The starting design was a helical minibinder of 94 residues, set against bacteriohemerythrin from Bacillota.

Target sequence: MIKWKEEYKIGVEQIDKQHQKLFEIANEAYELLKNDFCYDKFDRIIEILTQLRDYAIYHFKSEEEYMLSINYKGYPAQKEAHDSFVDKLNAVKLDTIDENQNQYILELLDFIINWISNHILGSDKLIVSQK

Starting binder sequence: SEHEKVKEKDLKRRLNIFLKYAEQGADKVVKRYGAEDEAEELLREAKNAARRVVKELGGKVTYLELRSAVKKQLDKILERYIKRAIARQLAEGQ

Backbone model:
Amino acid sequence: MIKWKEEYKIGVEQIDKQHQKLFEIANEAYELLKNDFCYDKFDRIIEILTQLRDYAIYHFKSEEEYMLSINYKGYPAQKEAHDSFVDKLNAVKLDTIDENQNQYILELLDFIINWISNHILGSDKLIVSQK
Amino acid sequence: SEHEKVKEKDLKRRLNIFLKYAEQGADKVVKRYGAEDEAEELLREAKNAARRVVKELGGKVTYLELRSAVKKQLDKILERYIKRAIARQLAEGQ
């Protein structure tokens, strides 16, 4: 289980709630990986990918608006990172899922967790430490 | 591409994937509902359904469309055997 902790907050309520939602999406992938009774996880993998992509786009717009509202000097680098993440999700090949569904979920989970760590625990904390 | 029809060279590989899911689905029904006596029949029927769908639609539809058609048939077969197993369990509990 992937758990949200209060220490992950950056102090912007809207963004903190959105970060919690991203953790919930990661936990859905974790629970799917552990589901030994499901013989075919394809539809659930598609649901998680769709949810992640749609929510990330929404979240990045909220974050970018906040960064612009405070004239955050790191905005261009953050914007580029956001666009790159969305591009990676849009380039995901759905016809490779069935090669090995559990391995696909594991790689997806690793991708999400690494991104969350770098984004939330790294880059986003810098936004609120400006000045 | 997910929008392209399944190429003939890929049909055998894709069929093998669907046969694996038929095996996994049949195994779970047998183990969860105690349908060991029907295991060979269930597996044969599930695999044959996958083969029929690939033979009928292979090369004519996208992978996602082919997959959806196979899954519909597999789920239908698995559900029928689950219902039979439950009915048998209720009768034996009488």

The binder sat with its first and third helices across two target segments. One, from Asp36 to Asp43, presented the aromatic rings of Phe37, Tyr39 and Phe42. The other, from Leu94 to Gln101, carried the acidic Asp95, Asp98 and Glu99. All structures and binding outcomes described here were computed, not measured.

With Tyr21Arg, in the first helix, the binder's predicted association with the target improved. The tyrosine had rested against target Tyr39, Asp98 and Gln101, hydrogen bonding to the last two. Arginine kept that packing and a bond to the Asp98 backbone, and added a salt bridge to Asp98, so a positive charge probably suited this acidic site. Binder Phe18 and Ala22 also met target Tyr39, while Arg14 let go of target Asp95. This design became the template.

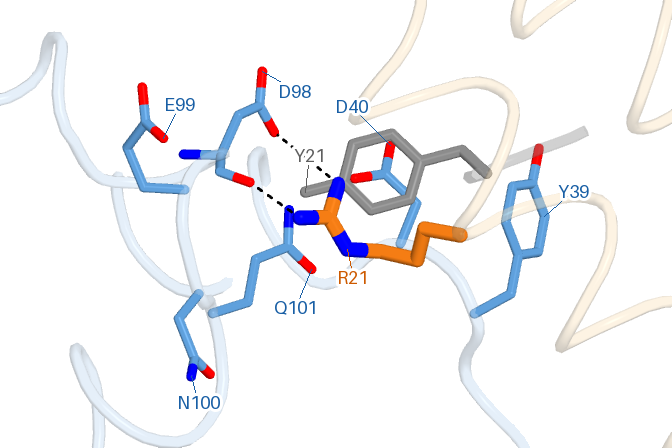
Tyr21Arg among target Tyr39, Asp98 and Gln101, with the old side chain gray, the new one orange and target residues blue. Dashes in these pictures mark polar contacts in a single prediction; the description keeps to bonds found in a majority of the models.

The Arg67Leu variant was predicted to associate far less readily than the template. From the third helix, the arginine had formed salt bridges with target Asp40 and Asp98 and leaned on Phe42, linking both target segments. Leucine cannot pair with acids, which may explain why the binder could no longer be placed reliably.

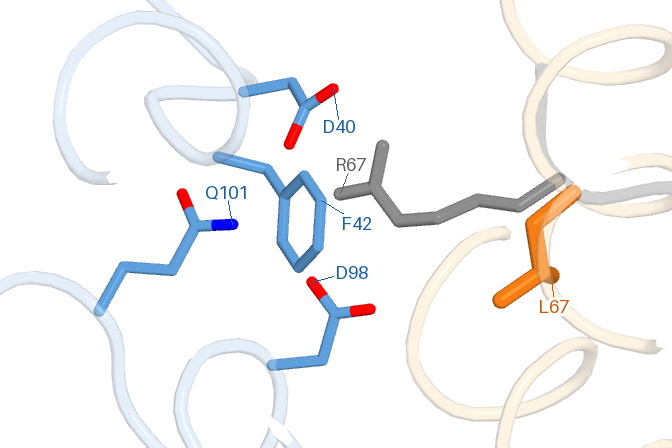
Arg67Leu overlaid on the template's pose, near target Asp40, Phe42 and Asp98.

Together, Arg21Glu and Leu78Tyr sharply lowered predicted binding. Arg21 had paired with target Asp98, and Leu78 in the third helix had touched target Tyr39; the variant had no dependable pose. Repulsion between glutamate and Asp98 was a plausible cause, but neither change was tried alone.

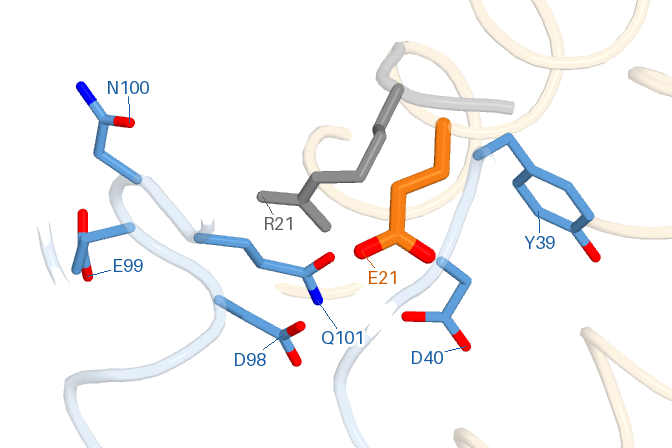
Arg21Glu overlaid on the template's pose, near target Tyr39, Asp40 and Asp98.

Arg32Thr likely left complex formation unaffected, according to the prediction. The first-helix arginine had lain against target Phe37, which the shorter threonine only grazed. That contact appeared to matter little, and the template kept Arg32.

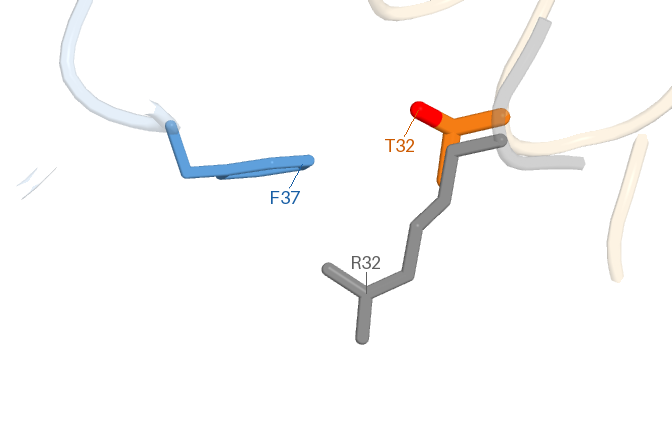
Arg32Thr beside target Phe37.

In the Tyr63Ile variant, the binder's modelled hold on the target was weaker. The third-helix tyrosine had hydrogen bonded to target Asp98, whereas isoleucine, shorter and without a hydroxyl, made no lasting contact. Binder Arg21 gained bonds to target Asp40 and the Tyr39 backbone, apparently without making up the loss.

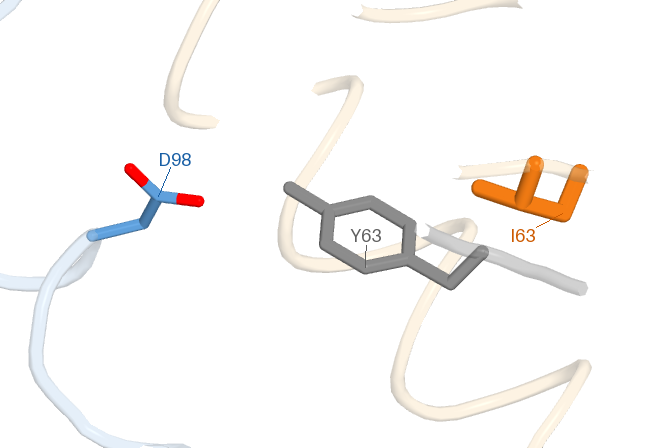
Tyr63Ile beside target Asp98.

If tested, Leu64Gln with Arg67Trp would be expected to fall far behind the template. Both original third-helix residues had packed against target Phe42, and the variant gave no trustworthy complex. Losing the Arg67 salt bridges could have been enough, as Arg67Leu suggested, though the share due to Leu64Gln was unknown.

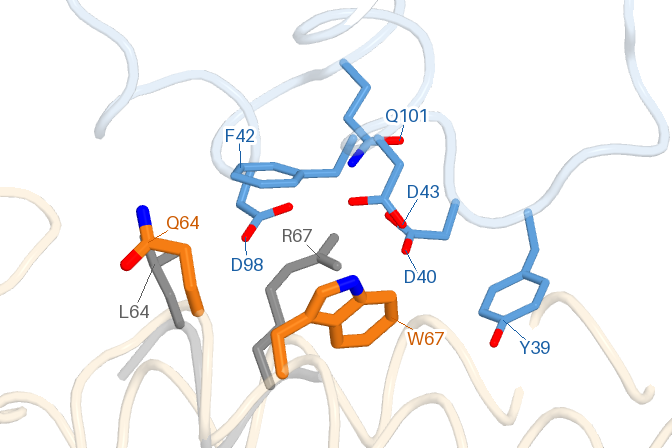
Leu64Gln and Arg67Trp overlaid on the template's pose, near target Asp40, Phe42 and Asp98.

With Tyr63Lys, the computed association deteriorated severely. The tyrosine that bonded to target Asp98 was gone, and no clear binding position emerged. Lysine could in principle pair with an aspartate, so this result and Tyr63Ile suggested that the site depended on the shape and reach of the ring and its hydroxyl.

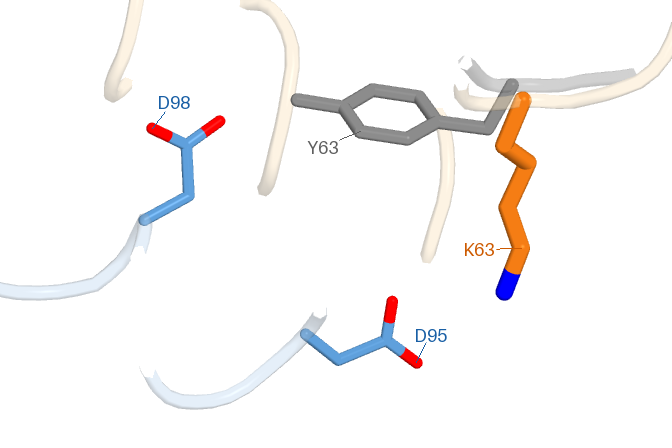
Tyr63Lys near target Asp95 and Asp98.

The Ile17Arg variant was predicted to associate less readily than the template. In the first helix, isoleucine had touched target Glu99; arginine kept that contact and formed a salt bridge with Asp98. Binder Arg14 also paired with target Asp95, but Arg21 came off target Tyr39 and Lys71 lost its bridge to target Asp40. Another arginine around Asp98 may have disturbed partners that were already well placed.

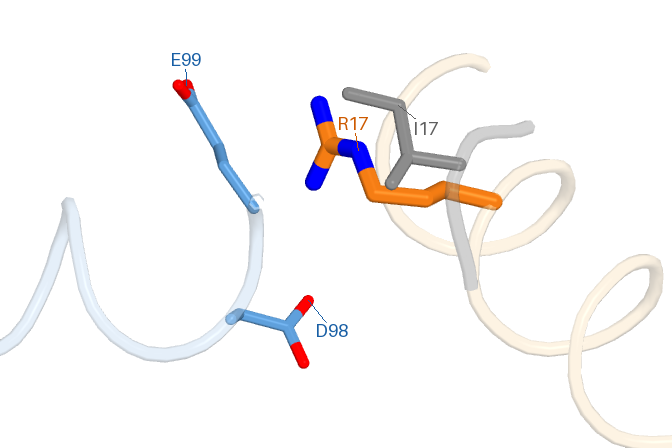
Ile17Arg beside target Asp98 and Glu99.

Here Arg67Ala lowered predicted binding steeply. A methyl group could neither pair with target Asp40 and Asp98 nor cover much of Phe42, and the binder's placement became uncertain. Since a small residue fared as poorly as bulky ones, the missing arginine interactions seemed a likelier cause than crowding.

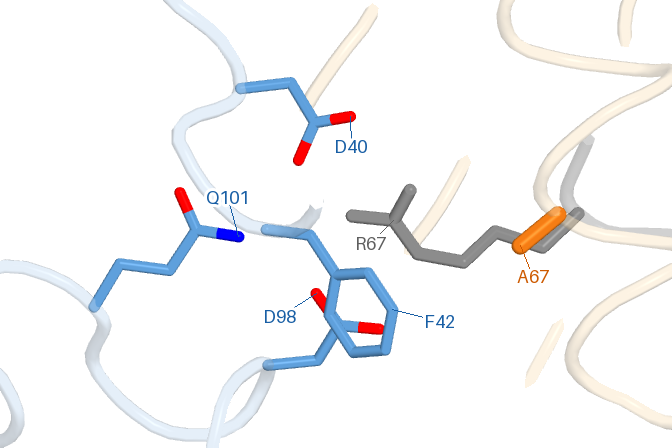
Arg67Ala overlaid on the template's pose, near target Asp40, Phe42 and Asp98.

Lys28Val was predicted to favor complex formation strongly. The first-helix lysine had hydrogen bonded to the backbone of target Asp36, whereas valine settled against Phe37 and Tyr39. A compact nonpolar side chain probably suited these loop aromatics better than a flexible charged one. Binder Arg13, Ile17 and Lys20 gained contacts with target Asp95, Asp98 and Glu99 respectively, while Phe18 and Ala22 left the loop. This design became the template, now carrying Arg21 and Val28.

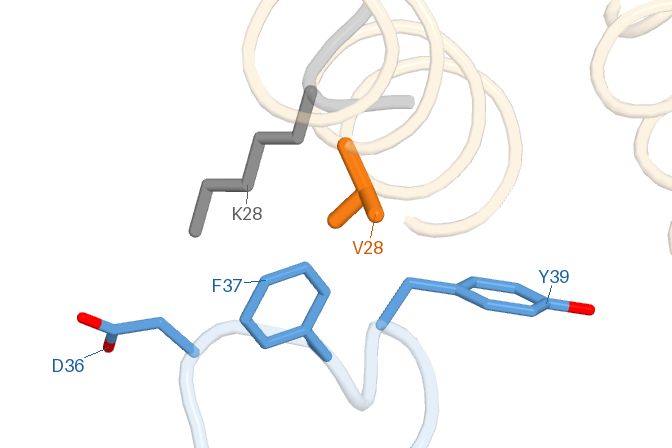
Lys28Val beside target Asp36, Phe37 and Tyr39.

In the Arg67Gln variant, the predicted hold on the target was much weaker. The salt bridges to target Asp40 and Asp98 were no longer possible, and no convincing arrangement was found. Glutamine can donate hydrogen bonds but is neutral and shorter, so polarity alone seemed insufficient.

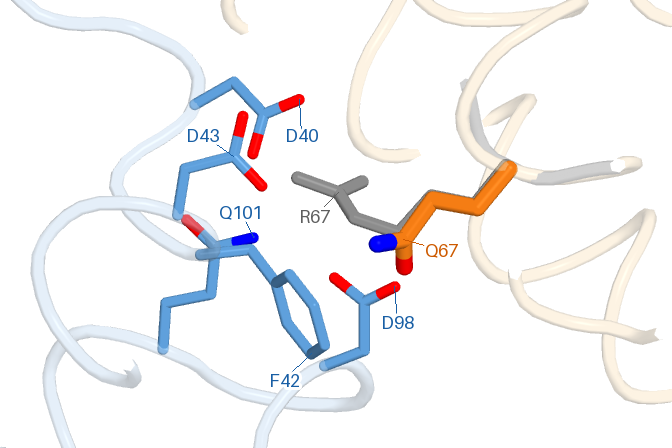
Arg67Gln overlaid on the template's pose, near target Asp40, Phe42 and Asp98.

If tested, Arg32Val would be expected to come out level with the template. Valine met target Phe37 as arginine had, suggesting that this contact needed no charge. The change was not kept.

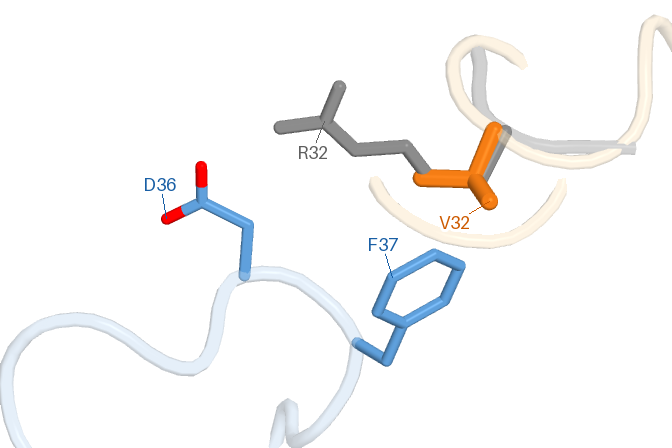
Arg32Val near target Asp36 and Phe37.

With Arg32Tyr, the modelled association seemed to hold. Tyrosine kept the contact with target Phe37 and extended it to Asp36, but the broader surface brought no clear benefit, and Arg32 stayed.

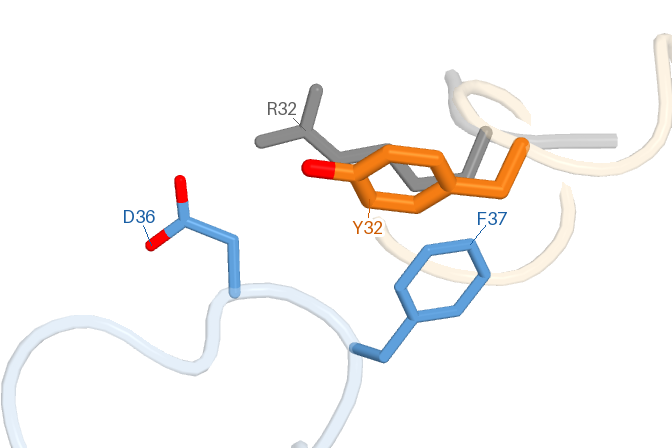
Arg32Tyr near target Asp36 and Phe37.

The Ile17Pro variant was computed to associate less readily than the template. Isoleucine had spanned target Asp98 and Glu99, while proline reached only Asp98. Binder Arg13 lost its bridge to target Glu99 and Lys71 its contact with target Asp40, although Gln24 and Leu74 met target Tyr39. Proline lacks a backbone amide hydrogen and may also have distorted the first helix.

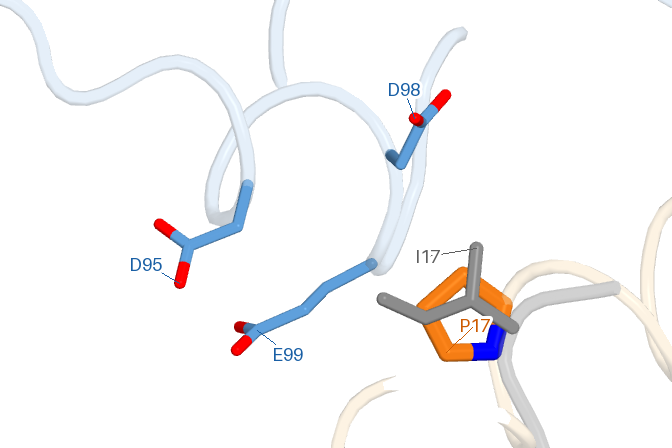
Ile17Pro near target Asp95, Asp98 and Glu99.

Together, Ala46Leu and Gly59Thr lowered predicted binding. Position 46 lay in the second helix and position 59 in a loop, and neither had a stable target contact before or after, so the contacts did not explain the result. Threonine may have restricted a turn that glycine allowed.

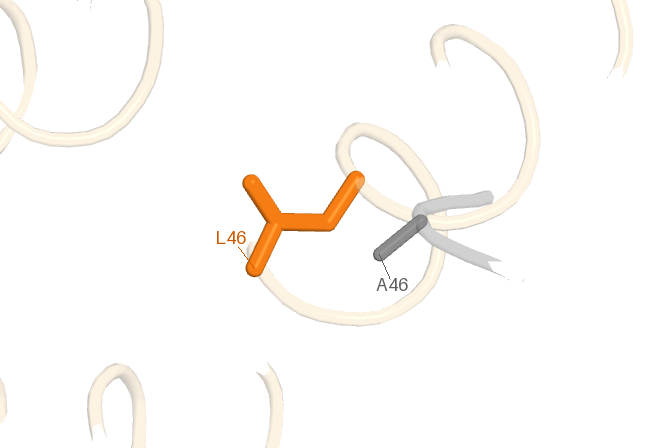
Ala46Leu, with no target residue close enough to be drawn.

Arg14Tyr with Ala46Leu was predicted to favor complex formation. In the template, Arg14 of the first helix had no persistent target contact; tyrosine lay against target Asp95 and hydrogen bonded to it. Leu46 remained away from the interface. The new contact offered a plausible explanation, but the two changes were not separated, and both entered the template.

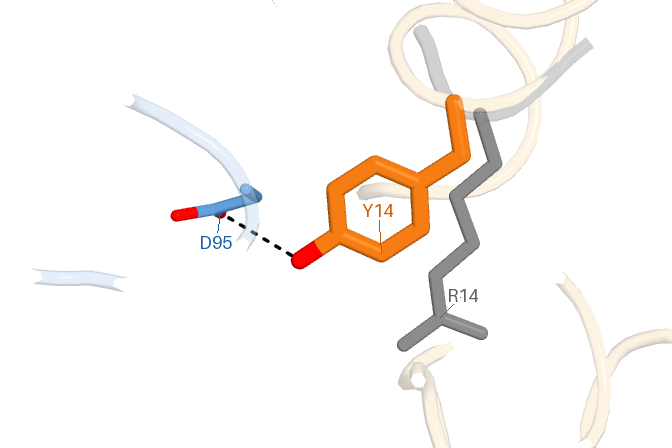
Arg14Tyr beside target Asp95.

In the Arg32His variant, the modelled hold on the target was essentially unchanged. Histidine stayed on target Phe37 and hydrogen bonded to the side chain and backbone of Asp36, while binder Lys31 and Arg67 gained salt bridges to target Asp36 and Asp43 respectively. Such bonds at the rim may do little more than replace bonds to water. The change was left out.

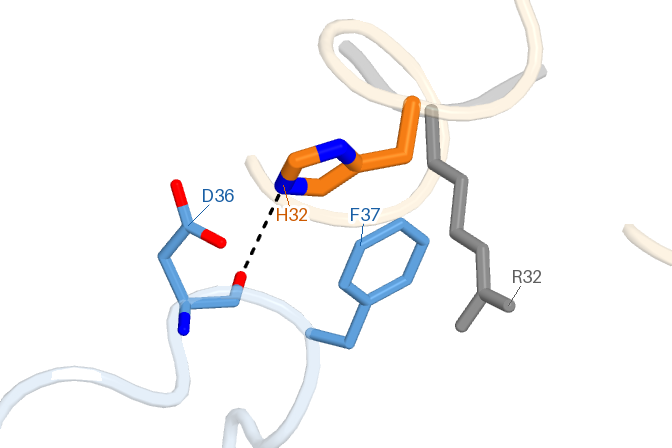
Arg32His beside target Asp36 and Phe37.

If tested, Gly25Gln would be expected to finish far behind the template. The first-helix glycine had only brushed target Tyr39, and glutamine pressed against it. Binder Arg21 lost its packing with target Tyr39 and Gln101, and Val28 lost target Phe37. New salt bridges from Arg21 to target Asp40 and from Arg67 to target Asp43 did not compensate. Glycine probably left room for the target loop to sit close.

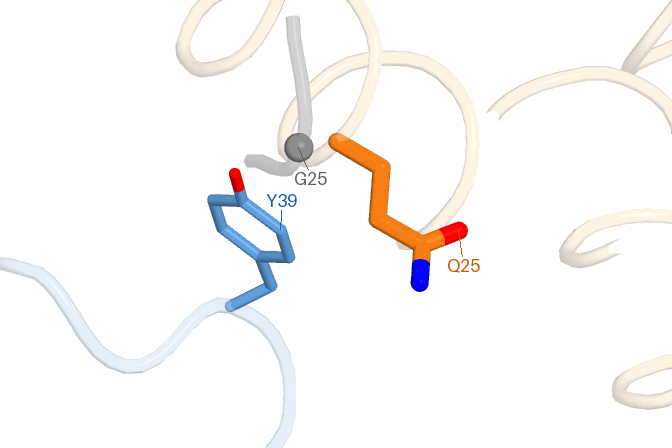
Gly25Gln beside target Tyr39.

With Leu64Phe, the predicted association stayed about the same. Both side chains rested on target Phe42 and Leu94, so this nonpolar patch seemed to accept a ring without rewarding it. Leu64 was retained.

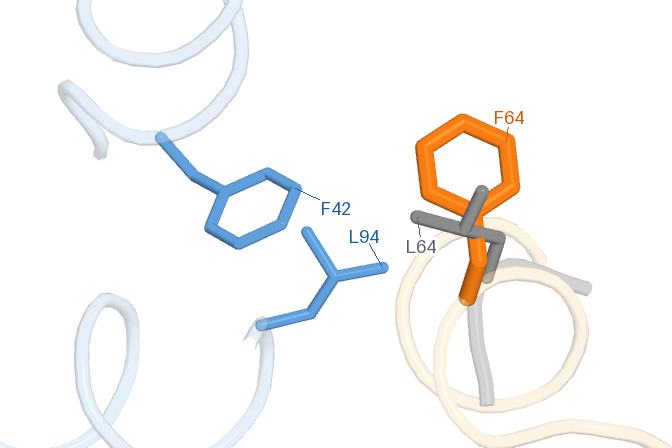
Leu64Phe beside target Phe42 and Leu94.

The best design overall carried Arg14Tyr, Tyr21Arg, Lys28Val and Ala46Leu. It was predicted to bind far better than the start, with a confidently modelled interface.

Final binder sequence: SEHEKVKEKDLKRYLNIFLKRAEQGADVVVKRYGAEDEAEELLRELKNAARRVVKELGGKVTYLELRSAVKKQLDKILERYIKRAIARQLAEGQ

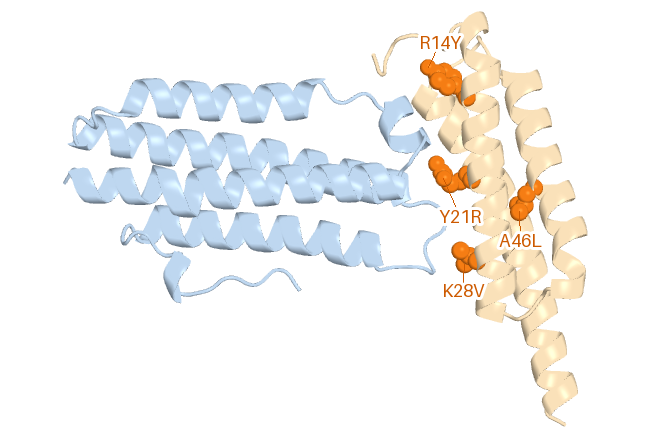
The whole final complex, with the target pale blue, the binder pale orange and side chains that differ from the start as orange spheres.

The predictions favored a binder that surrounded target Asp98 with Arg21, Tyr63 and Arg67, the last also bridging to target Asp40. Every replacement tried at binder positions 63 and 67 did worse. On the target's aromatic loop, they favored a compact nonpolar Val28 against Phe37 and Tyr39, with Gly25 leaving space nearby. Supporting contacts came from binder Ile17 on target Asp98 and Glu99, leucine or phenylalanine at 64 on target Phe42 and Leu94, and Tyr14 on target Asp95, though Tyr14 was only assessed alongside Leu46. Binder position 32 tolerated every side chain tried.

The predictions disfavored removing Arg67, adding bulk at 25, placing proline at 17 and, probably, putting an acid at 21. Although the target surface was acidic, extra positive charge at 17 or 63 lowered predicted binding, so charge appeared to help only where the side chain also fitted.